The target was a DUF982 domain-containing protein from Agrobacterium.

Target sequence: MSGPSARWSAPVEFNFPSNGSYEVGGPFEALVHMTEQWPAVQGPNFVRARSACRAALAGHKSVDDARTAFEAAVAEARHRH

Starting antibody Fv, numbered sequentially along its heavy (H:) and light (L:) chains: VH: QVQLQESGPGLVKPSETLSLTCTVSGFPVSSADNHWVRQAPGKGLEWLGVISKSGSTNYNTPFTSRLTISVDTSKNQFSLKLSSVTAADTAVYYCARDAKSTIKHWGQGTLVTVSS VL: EIVLTQSPDFQSVTPKEKVTITCRASQSVVIFLHWYQQKPDQSPKLLIKHIKILWSGIPSRFSGSGSGTDFTLTINSLEAEDAATYYCQQNEEYPYTFGQGTKLEIK

This is the structural model for those sequences.
């Protein structure tokens, strides 16, 4: 079994106040980032994005849906500080 | 730099409790998840369990009735107790630190022999 | 519990050759598959996290690939210092598990 290695047609670019700007090109890199480099307080959009990226890697959800979910999680994390 | 060092008796009698301590330096023990892993002579690595940053524990299935992992923040240490040991528990015991969901730092390991 | 099965158990290899070690998981570990190197009489050392991300200080001759249930560690030009036992490890779910190990010897 393989999950998609698919990349998003355009990466999601963002930064967090703690430092660093990031460019995330697909659901694999998104999961790594959410696992290692996310702010400690995580909201409902984080949970949805993690689920969506896992599902996209398993071939059960479109990579576009995962991208949308990840963008919402990034916006959520930025507003929480 | 993070350092982990195991300490405790190298010889334990059958049916007694194996007790080990891991001393952490460079970071607070509570800043990471802390694991115990063992390796019987000539064999592979076996994960025993973890105590998380929050103090929650998870133990490998065969050890749920015999294993306790605990933390002492005042000494910057975490510990393993394994009760009712047999010769099958003879192994090198490693403590390990898991920052950001990957074990990255390991102690040097300490051999514990279970023998009469 | 997720069982990780490595292949081969043992391999004797000539320096400069390419080495491939496989790890198969009994169910998907998504991206949560890592590789460790253990040299004789030493502690394990992280080589690769999350399938393919080289850890700091690890030579570029090491690489990882795979997805879901099937994973590969590759050493593109074996060096004498690479004689060691290699383990895959998963942390998708508790209990965390290791593969049984693959021992590489030089000759």
């Amino acid at each position: 079994m393989s999950g998609p290695s698919a990349r998003w047609s355009a990466p999601v670019e963002f930064n967090f106040p703690s430092n660093g700007s990031y460019e995330v090109g697909g659901p694999f890199e998104a999961l790594v980032h959410m696992t290692e480099q996310w702010p400690a307080v995580q909201g409902p959009n984080f949970v949805r994005a993690r689920s969506a990226c896992r599902a996209a890697l398993a071939g059960h959800k479109s990579v576009d849906d995962a991208r949308t979910a990840f963008e919402a999680a990034v916006a959520e994390a930025r507003h929480r500080h | 730099q993070v350092q982990l060092q195991e300490s405790g008796p190298g010889l334990v009698k059958p049916s007694e409790t194996l007790s080990l301590t891991c001393t952490v330096s460079g970071f607070p023990v509570s800043s990471a998840d802390n694991h115990w892993v063992r390796q019987a002579p000539g064999k592979g690595l076996e994960w025993l369990g973890v105590i998380s940053k929050s103090g929650s524990t998870n133990y490998n299935t065969p050890f749920t009735s015999r294993l306790t992992i605990s933390v002492d923040t005042s000494k910057n240490q975490f510990s393993l107790k394994l009760s009712s040991v047999t010769a099958a528990d003879t192994a090198v015991y490693y403590c390990a630190r898991d920052a950001k969901s990957t074990i990255k730092h390991w102690g040097q390991g300490t051999l514990v022999t279970v023998s009469s | 519990e997720i069982v990780l099965t490595q292949s081969p158990d043992f391999q004797s290899v000539t320096p400069k050759e390419k080495v491939t070690i496989t790890c198969r998981a009994s169910q998907s570990v998504v991206i949560f598959l890592h590789w460790y190197q253990q040299k004789p009489d030493q502690s394990p050392k992280l080589l690769i996290k999350h399938i393919k991300i080289l850890w700091s200080g690890i030579p570029s001759r090491f690489s990882g690939s795979g997805s879901g249930t099937d994973f590969t560690l590759t050493i593109n030009s074996l060096e004498a210092e690479d004689a060691a036992t290699y383990y895959c490890q998963q942390n998708e779910e508790y209990p965390y598990t290791f593969g049984q190990g693959t021992k590489l010897e030089i000759k």

All structures and effects on binding were computed with a model, and none was measured.

The first variant, H:S101I, was far less likely to bind than the starting design, by the model. H:Ser101, in CDR-H3, had only grazed the target's Thr35. With isoleucine there, the antibody could not be placed reliably on the target. A branched, purely nonpolar side chain may have been a poor match for the polar surface around the target's Thr35 and Glu36.

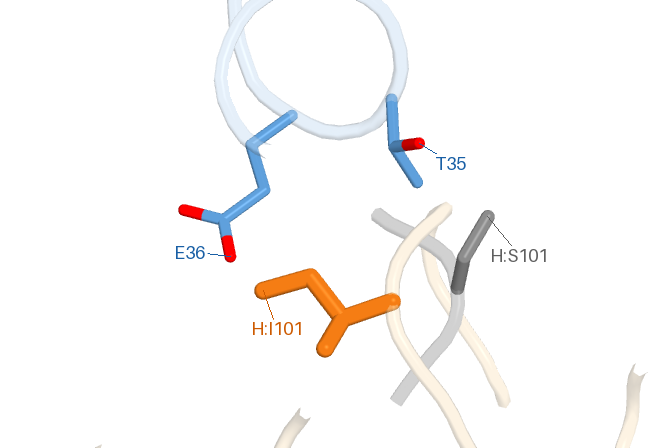
H:S101I beside the target's Thr35 and Glu36, with the old side chain in gray, the new one in orange and target residues in blue. Dashes in these pictures mark polar contacts in a single prediction; the text follows the consensus of the predictions, so the two can differ.

H:S101L was also predicted to weaken binding greatly. The faint contact with the target's Thr35 again gave way to an uncertain binding geometry. Leucine branches farther from the backbone than isoleucine, so the likelier problem was what they share, a greasy aliphatic group in place of serine's hydroxyl.

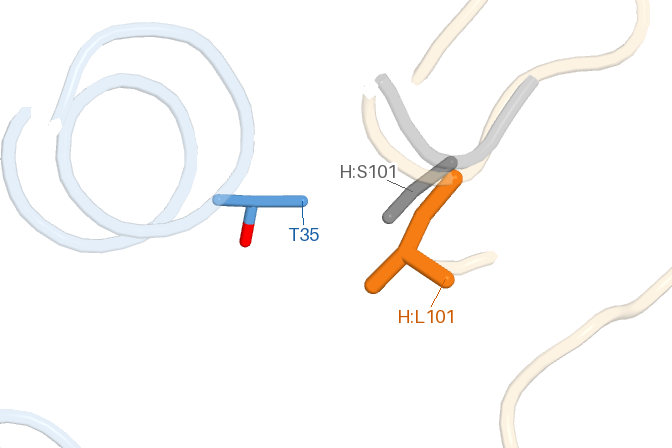
H:S101L next to the target's Thr35.

L:I31F, in CDR-L1, gave a much poorer predicted binder. L:Ile31 had rested against a hydrophobic patch formed by Phe28, Leu31 and Val32 on a target helix, whereas the phenylalanine variant had no well-defined bound position. The rigid ring was probably too large for the space that isoleucine filled.

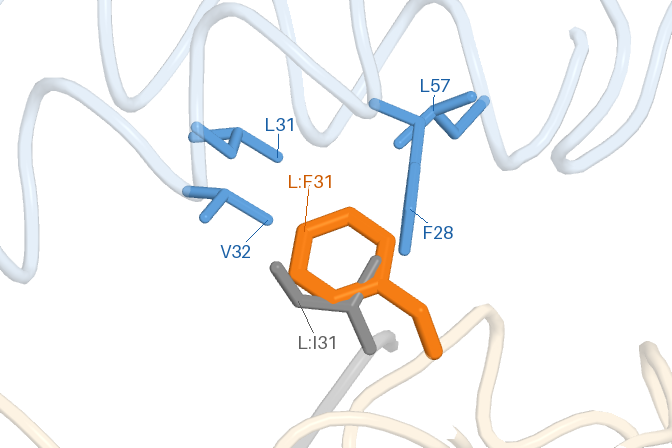
L:I31F among the target's Phe28, Leu31, Val32 and Leu57.

With L:Y94K, the modelled interaction got stronger. Neither tyrosine nor lysine at this CDR-L3 position made a lasting contact with the target, so the contacts did not explain the gain. The mutation was carried forward, and this variant became the best design so far.

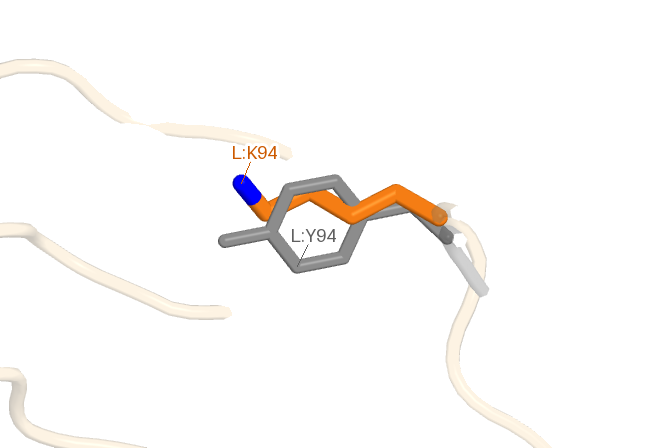
L:Y94K, with no target residue near enough to be drawn.

H:S101H, added to that design, was expected to enhance affinity. Where serine had merely brushed the target's Thr35, histidine settled against it. Its flat ring offers a packing surface while remaining polar, which may have suited the partly polar threonine in a way that isoleucine and leucine did not. The best design so far now carried L:Y94K + H:S101H.

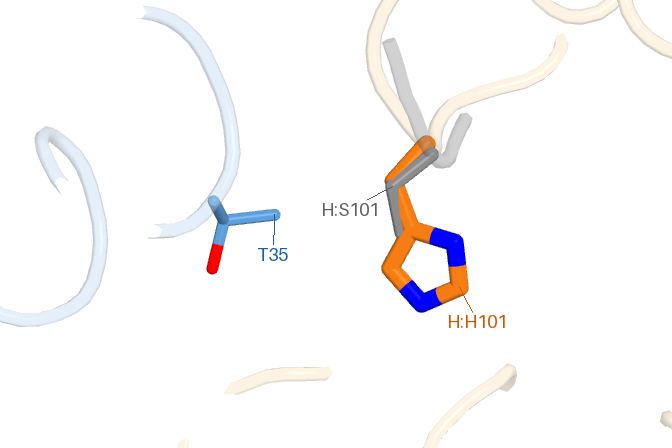
H:S101H beside the target's Thr35.

L:K52Y, in CDR-L2, made binding far less likely in the model. L:Lys52 had lain against the target's Phe28, but with tyrosine no dependable complex emerged. Aromatic rings often pair well, yet this spot may have needed a slender, flexible side chain that could bend along the target's ring.

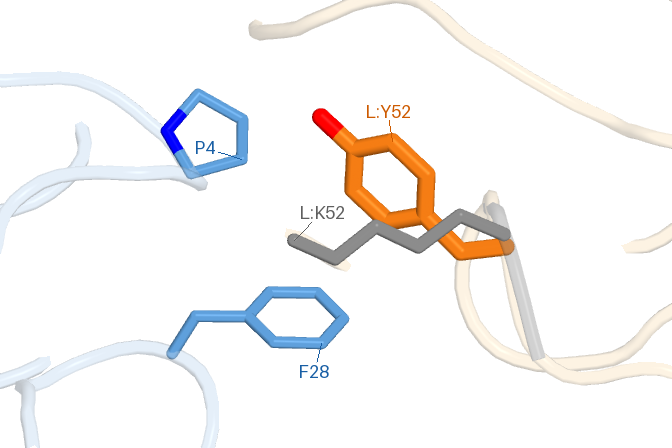
L:K52Y near the target's Pro4 and Phe28.

L:E92D left predicted binding essentially unchanged. L:Glu92, in CDR-L3, had formed a salt bridge with the target's Arg54, and aspartate formed it too. The pairing apparently tolerated a side chain shorter by one carbon as long as the negative charge remained. Glutamate stayed in the best design so far.

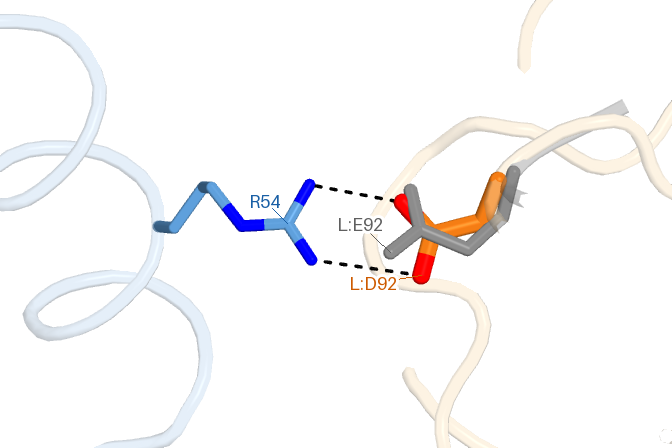
L:E92D facing the target's Arg54.

L:I31M was predicted to weaken binding. Methionine still reached the target's Phe28, Leu31 and Val32, but the neighbouring L:Phe32 lost its contact with the target's Thr35. The longer, unbranched side chain may have changed how CDR-L1 sat on the helix, suggesting that hydrophobic character alone was not enough here.

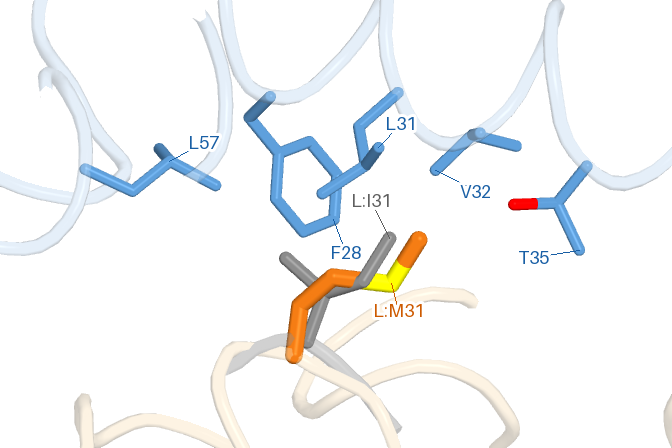
L:I31M with the target's Phe28, Leu31, Val32, Thr35 and Leu57.

The modelled interaction got much weaker with L:E92Y. Tyrosine removed the charge that had paired with the target's Arg54, and the model no longer settled on a bound arrangement. Both the lost salt bridge and the bulk of the ring could have contributed, and this variant did not separate them.

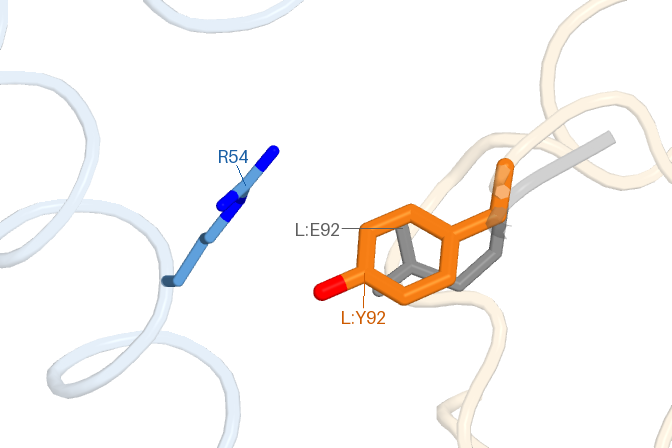
L:E92Y beside the target's Arg54.

L:V30P, in CDR-L1, was expected to reduce affinity sharply. Valine had leaned on the target's Arg54, whereas proline touched the target's Leu57 instead. Elsewhere, H:Lys100 gained a hydrogen bond to the backbone of the target's Glu36, and L:Glu92 gained packing against Arg54. However, H:His101 came away from the target's Thr35, and L:Ile53 from its Phe28. Proline restricts the backbone, and changes spread across both chains suggested that it had shifted the seating of the whole antibody.

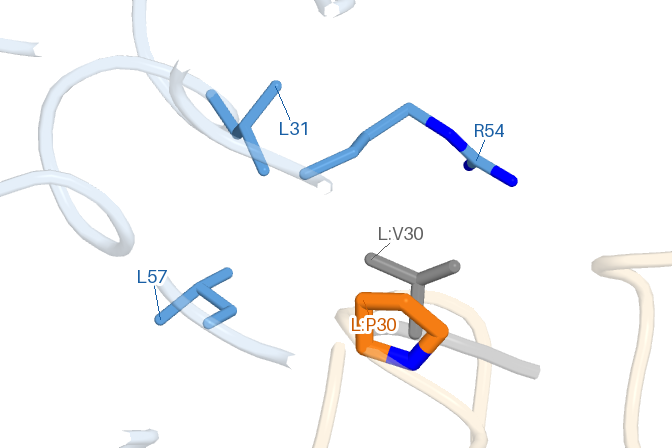
L:V30P near the target's Leu31, Arg54 and Leu57.

H:P28S was about as likely to bind as the best design so far, by the model. This CDR-H1 position had no persistent contact with the target as either proline or serine, which was consistent with the neutral result. The mutation was not kept.

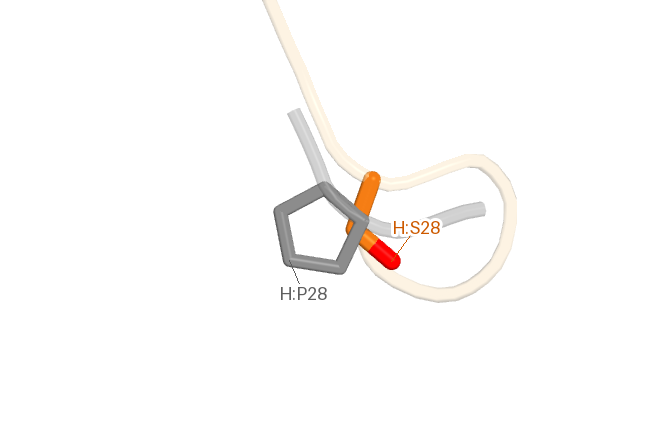
H:P28S, with no target residue within drawing distance.

L:V30W produced a far poorer predicted binder. The compact valine had fitted against the target's Arg54, while the tryptophan variant could not be positioned with any certainty. Its large indole ring probably lacked room against that target helix.

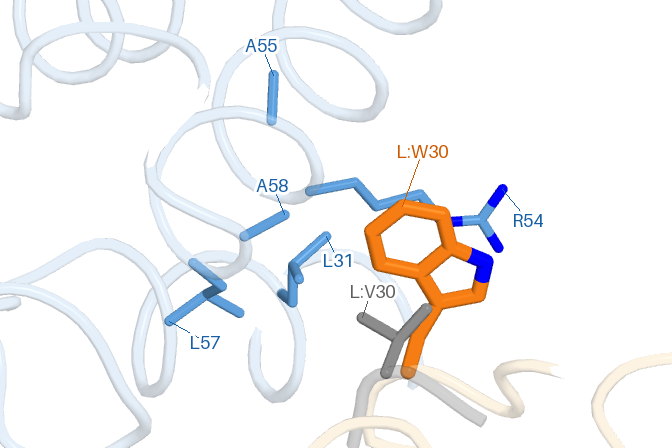
L:V30W among the target's Leu31, Arg54, Ala55, Leu57 and Ala58.

L:H50Y, in CDR-L2, was predicted to strengthen binding. Histidine had touched the target's Val32 and hydrogen-bonded to its Glu36. Tyrosine preserved both interactions and added packing against the target's Phe28 and Glu36. The larger ring seemed to span the hydrophobic patch and its acidic edge, with a hydroxyl well suited to bonding with a carboxylate. The best design so far became L:Y94K + H:S101H + L:H50Y.

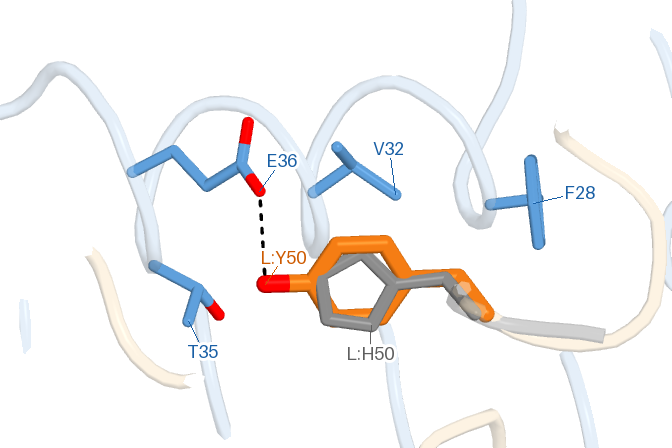
L:H50Y alongside the target's Phe28, Val32, Thr35 and Glu36.

L:I31F, tried again on this updated design, once more made the modelled interaction much weaker. Isoleucine's fit against the target's Phe28, Leu31 and Val32 was replaced by a complex too uncertain to interpret. The mutations adopted in the meantime had apparently made no room for a ring at this position.

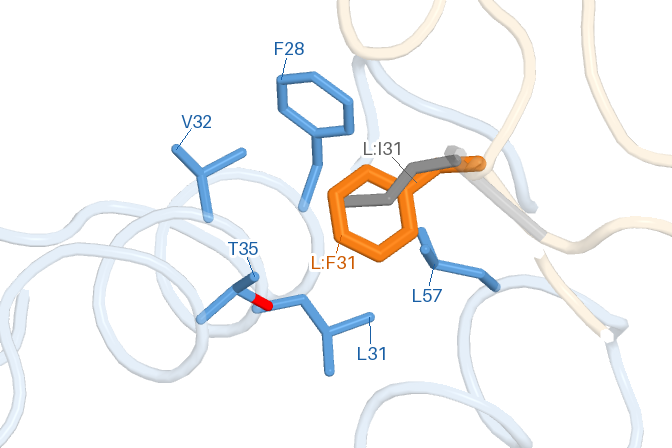
L:I31F with the target's Phe28, Leu31, Val32, Thr35 and Leu57.

L:K52G was less likely to bind, according to the model. In the best design so far, L:Lys52 lay against the target's Phe28 and also reached Pro4 in a target loop, touching it and hydrogen-bonding to its backbone. Glycine maintained none of these contacts. Together with the tyrosine result, this suggested that lysine's reach, flexibility and polar tip were useful in combination.

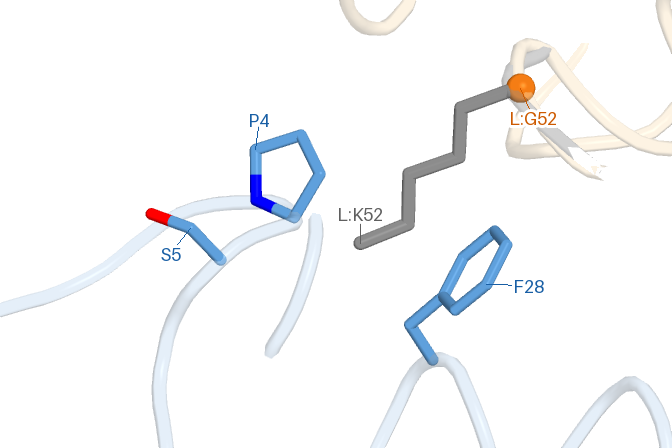
L:K52G near the target's Pro4, Ser5 and Phe28.

L:E92Q was expected to reduce affinity. The salt bridge to the target's Arg54 became a hydrogen bond, and L:Lys52 lost both its packing and its backbone hydrogen bond with the target's Pro4. Glutamine has nearly the shape of glutamate but no charge. Since the shorter aspartate had been tolerated, charge appeared to matter more here than exact length.

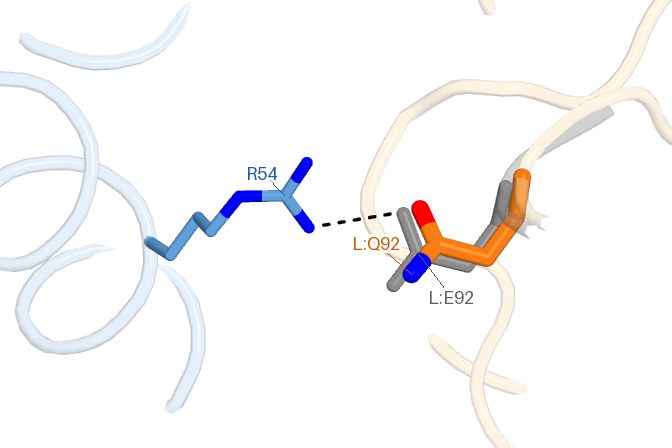
L:E92Q facing the target's Arg54.

H:K100I, in CDR-H3, was predicted to weaken binding severely. Isoleucine still touched the target's Glu36, as lysine had, but L:Ile31 lost contact with the target's Val32. Although lysine had shown no salt bridge, its positive charge may have complemented the acidic Glu36 in a way that a hydrocarbon side chain could not.

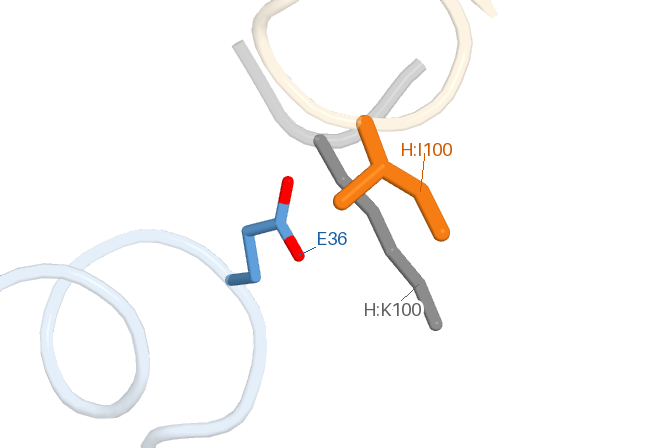
H:K100I beside the target's Glu36.

L:I31L was a much poorer predicted binder than the best design so far. Leucine kept the contacts with the target's Phe28 and Leu31 but no longer reached Val32. Leucine and isoleucine are the same size and differ in where they branch, so the large effect pointed to a strict requirement for shape.

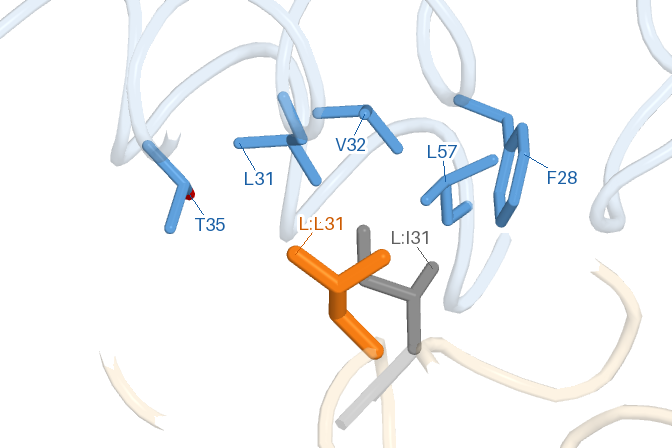
L:I31L among the target's Phe28, Leu31, Val32, Thr35 and Leu57.

The best design overall carried L:Y94K + H:S101H + L:H50Y. By the model, it was far more likely to bind than the starting design, and its interface was predicted with confidence.

Final sequence: VH: QVQLQESGPGLVKPSETLSLTCTVSGFPVSSADNHWVRQAPGKGLEWLGVISKSGSTNYNTPFTSRLTISVDTSKNQFSLKLSSVTAADTAVYYCARDAKHTIKHWGQGTLVTVSS VL: EIVLTQSPDFQSVTPKEKVTITCRASQSVVIFLHWYQQKPDQSPKLLIKYIKILWSGIPSRFSGSGSGTDFTLTINSLEAEDAATYYCQQNEEKPYTFGQGTKLEIK

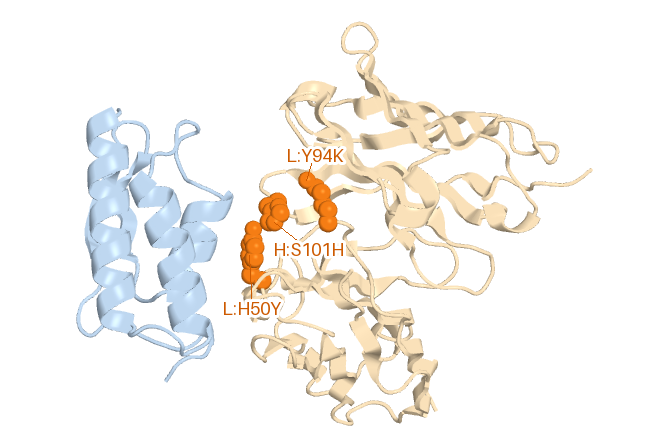
The whole final complex, with the target in pale blue, the antibody in pale orange and side chains that differ from the start as orange spheres.

Overall, the predictions favored a binder that covered the target's hydrophobic patch of Phe28, Leu31 and Val32 with closely fitted light-chain residues. Isoleucine at L:31 was preferred to methionine, and strongly preferred to leucine or phenylalanine. Tyrosine at L:50 linked the patch to the target's Glu36, and a long, flexible lysine at L:52 reached both Phe28 and Pro4 of the target. L:Ile53 on the patch, L:Phe32 on the target's Thr35 and L:Ser67 on its Pro4 also made contact, though they were never varied.

Around that patch, the predictions favored complementary polar and charged groups. The target's Arg54 was best met by an acid at L:92, either glutamate or aspartate, with a compact valine at L:30. Its Glu36 was met by lysine at H:100 and by a salt bridge from the unvaried framework residue L:Lys49, while its Thr35 was best matched by histidine at H:101. Lysine was also preferred to tyrosine at L:94, for no reason visible in the contacts. The changes to avoid, by the model, were large rings at L:30, L:31, L:52 and L:92, proline at L:30, glycine at L:52, loss of the negative charge at L:92, and branched aliphatic side chains at H:100 and H:101.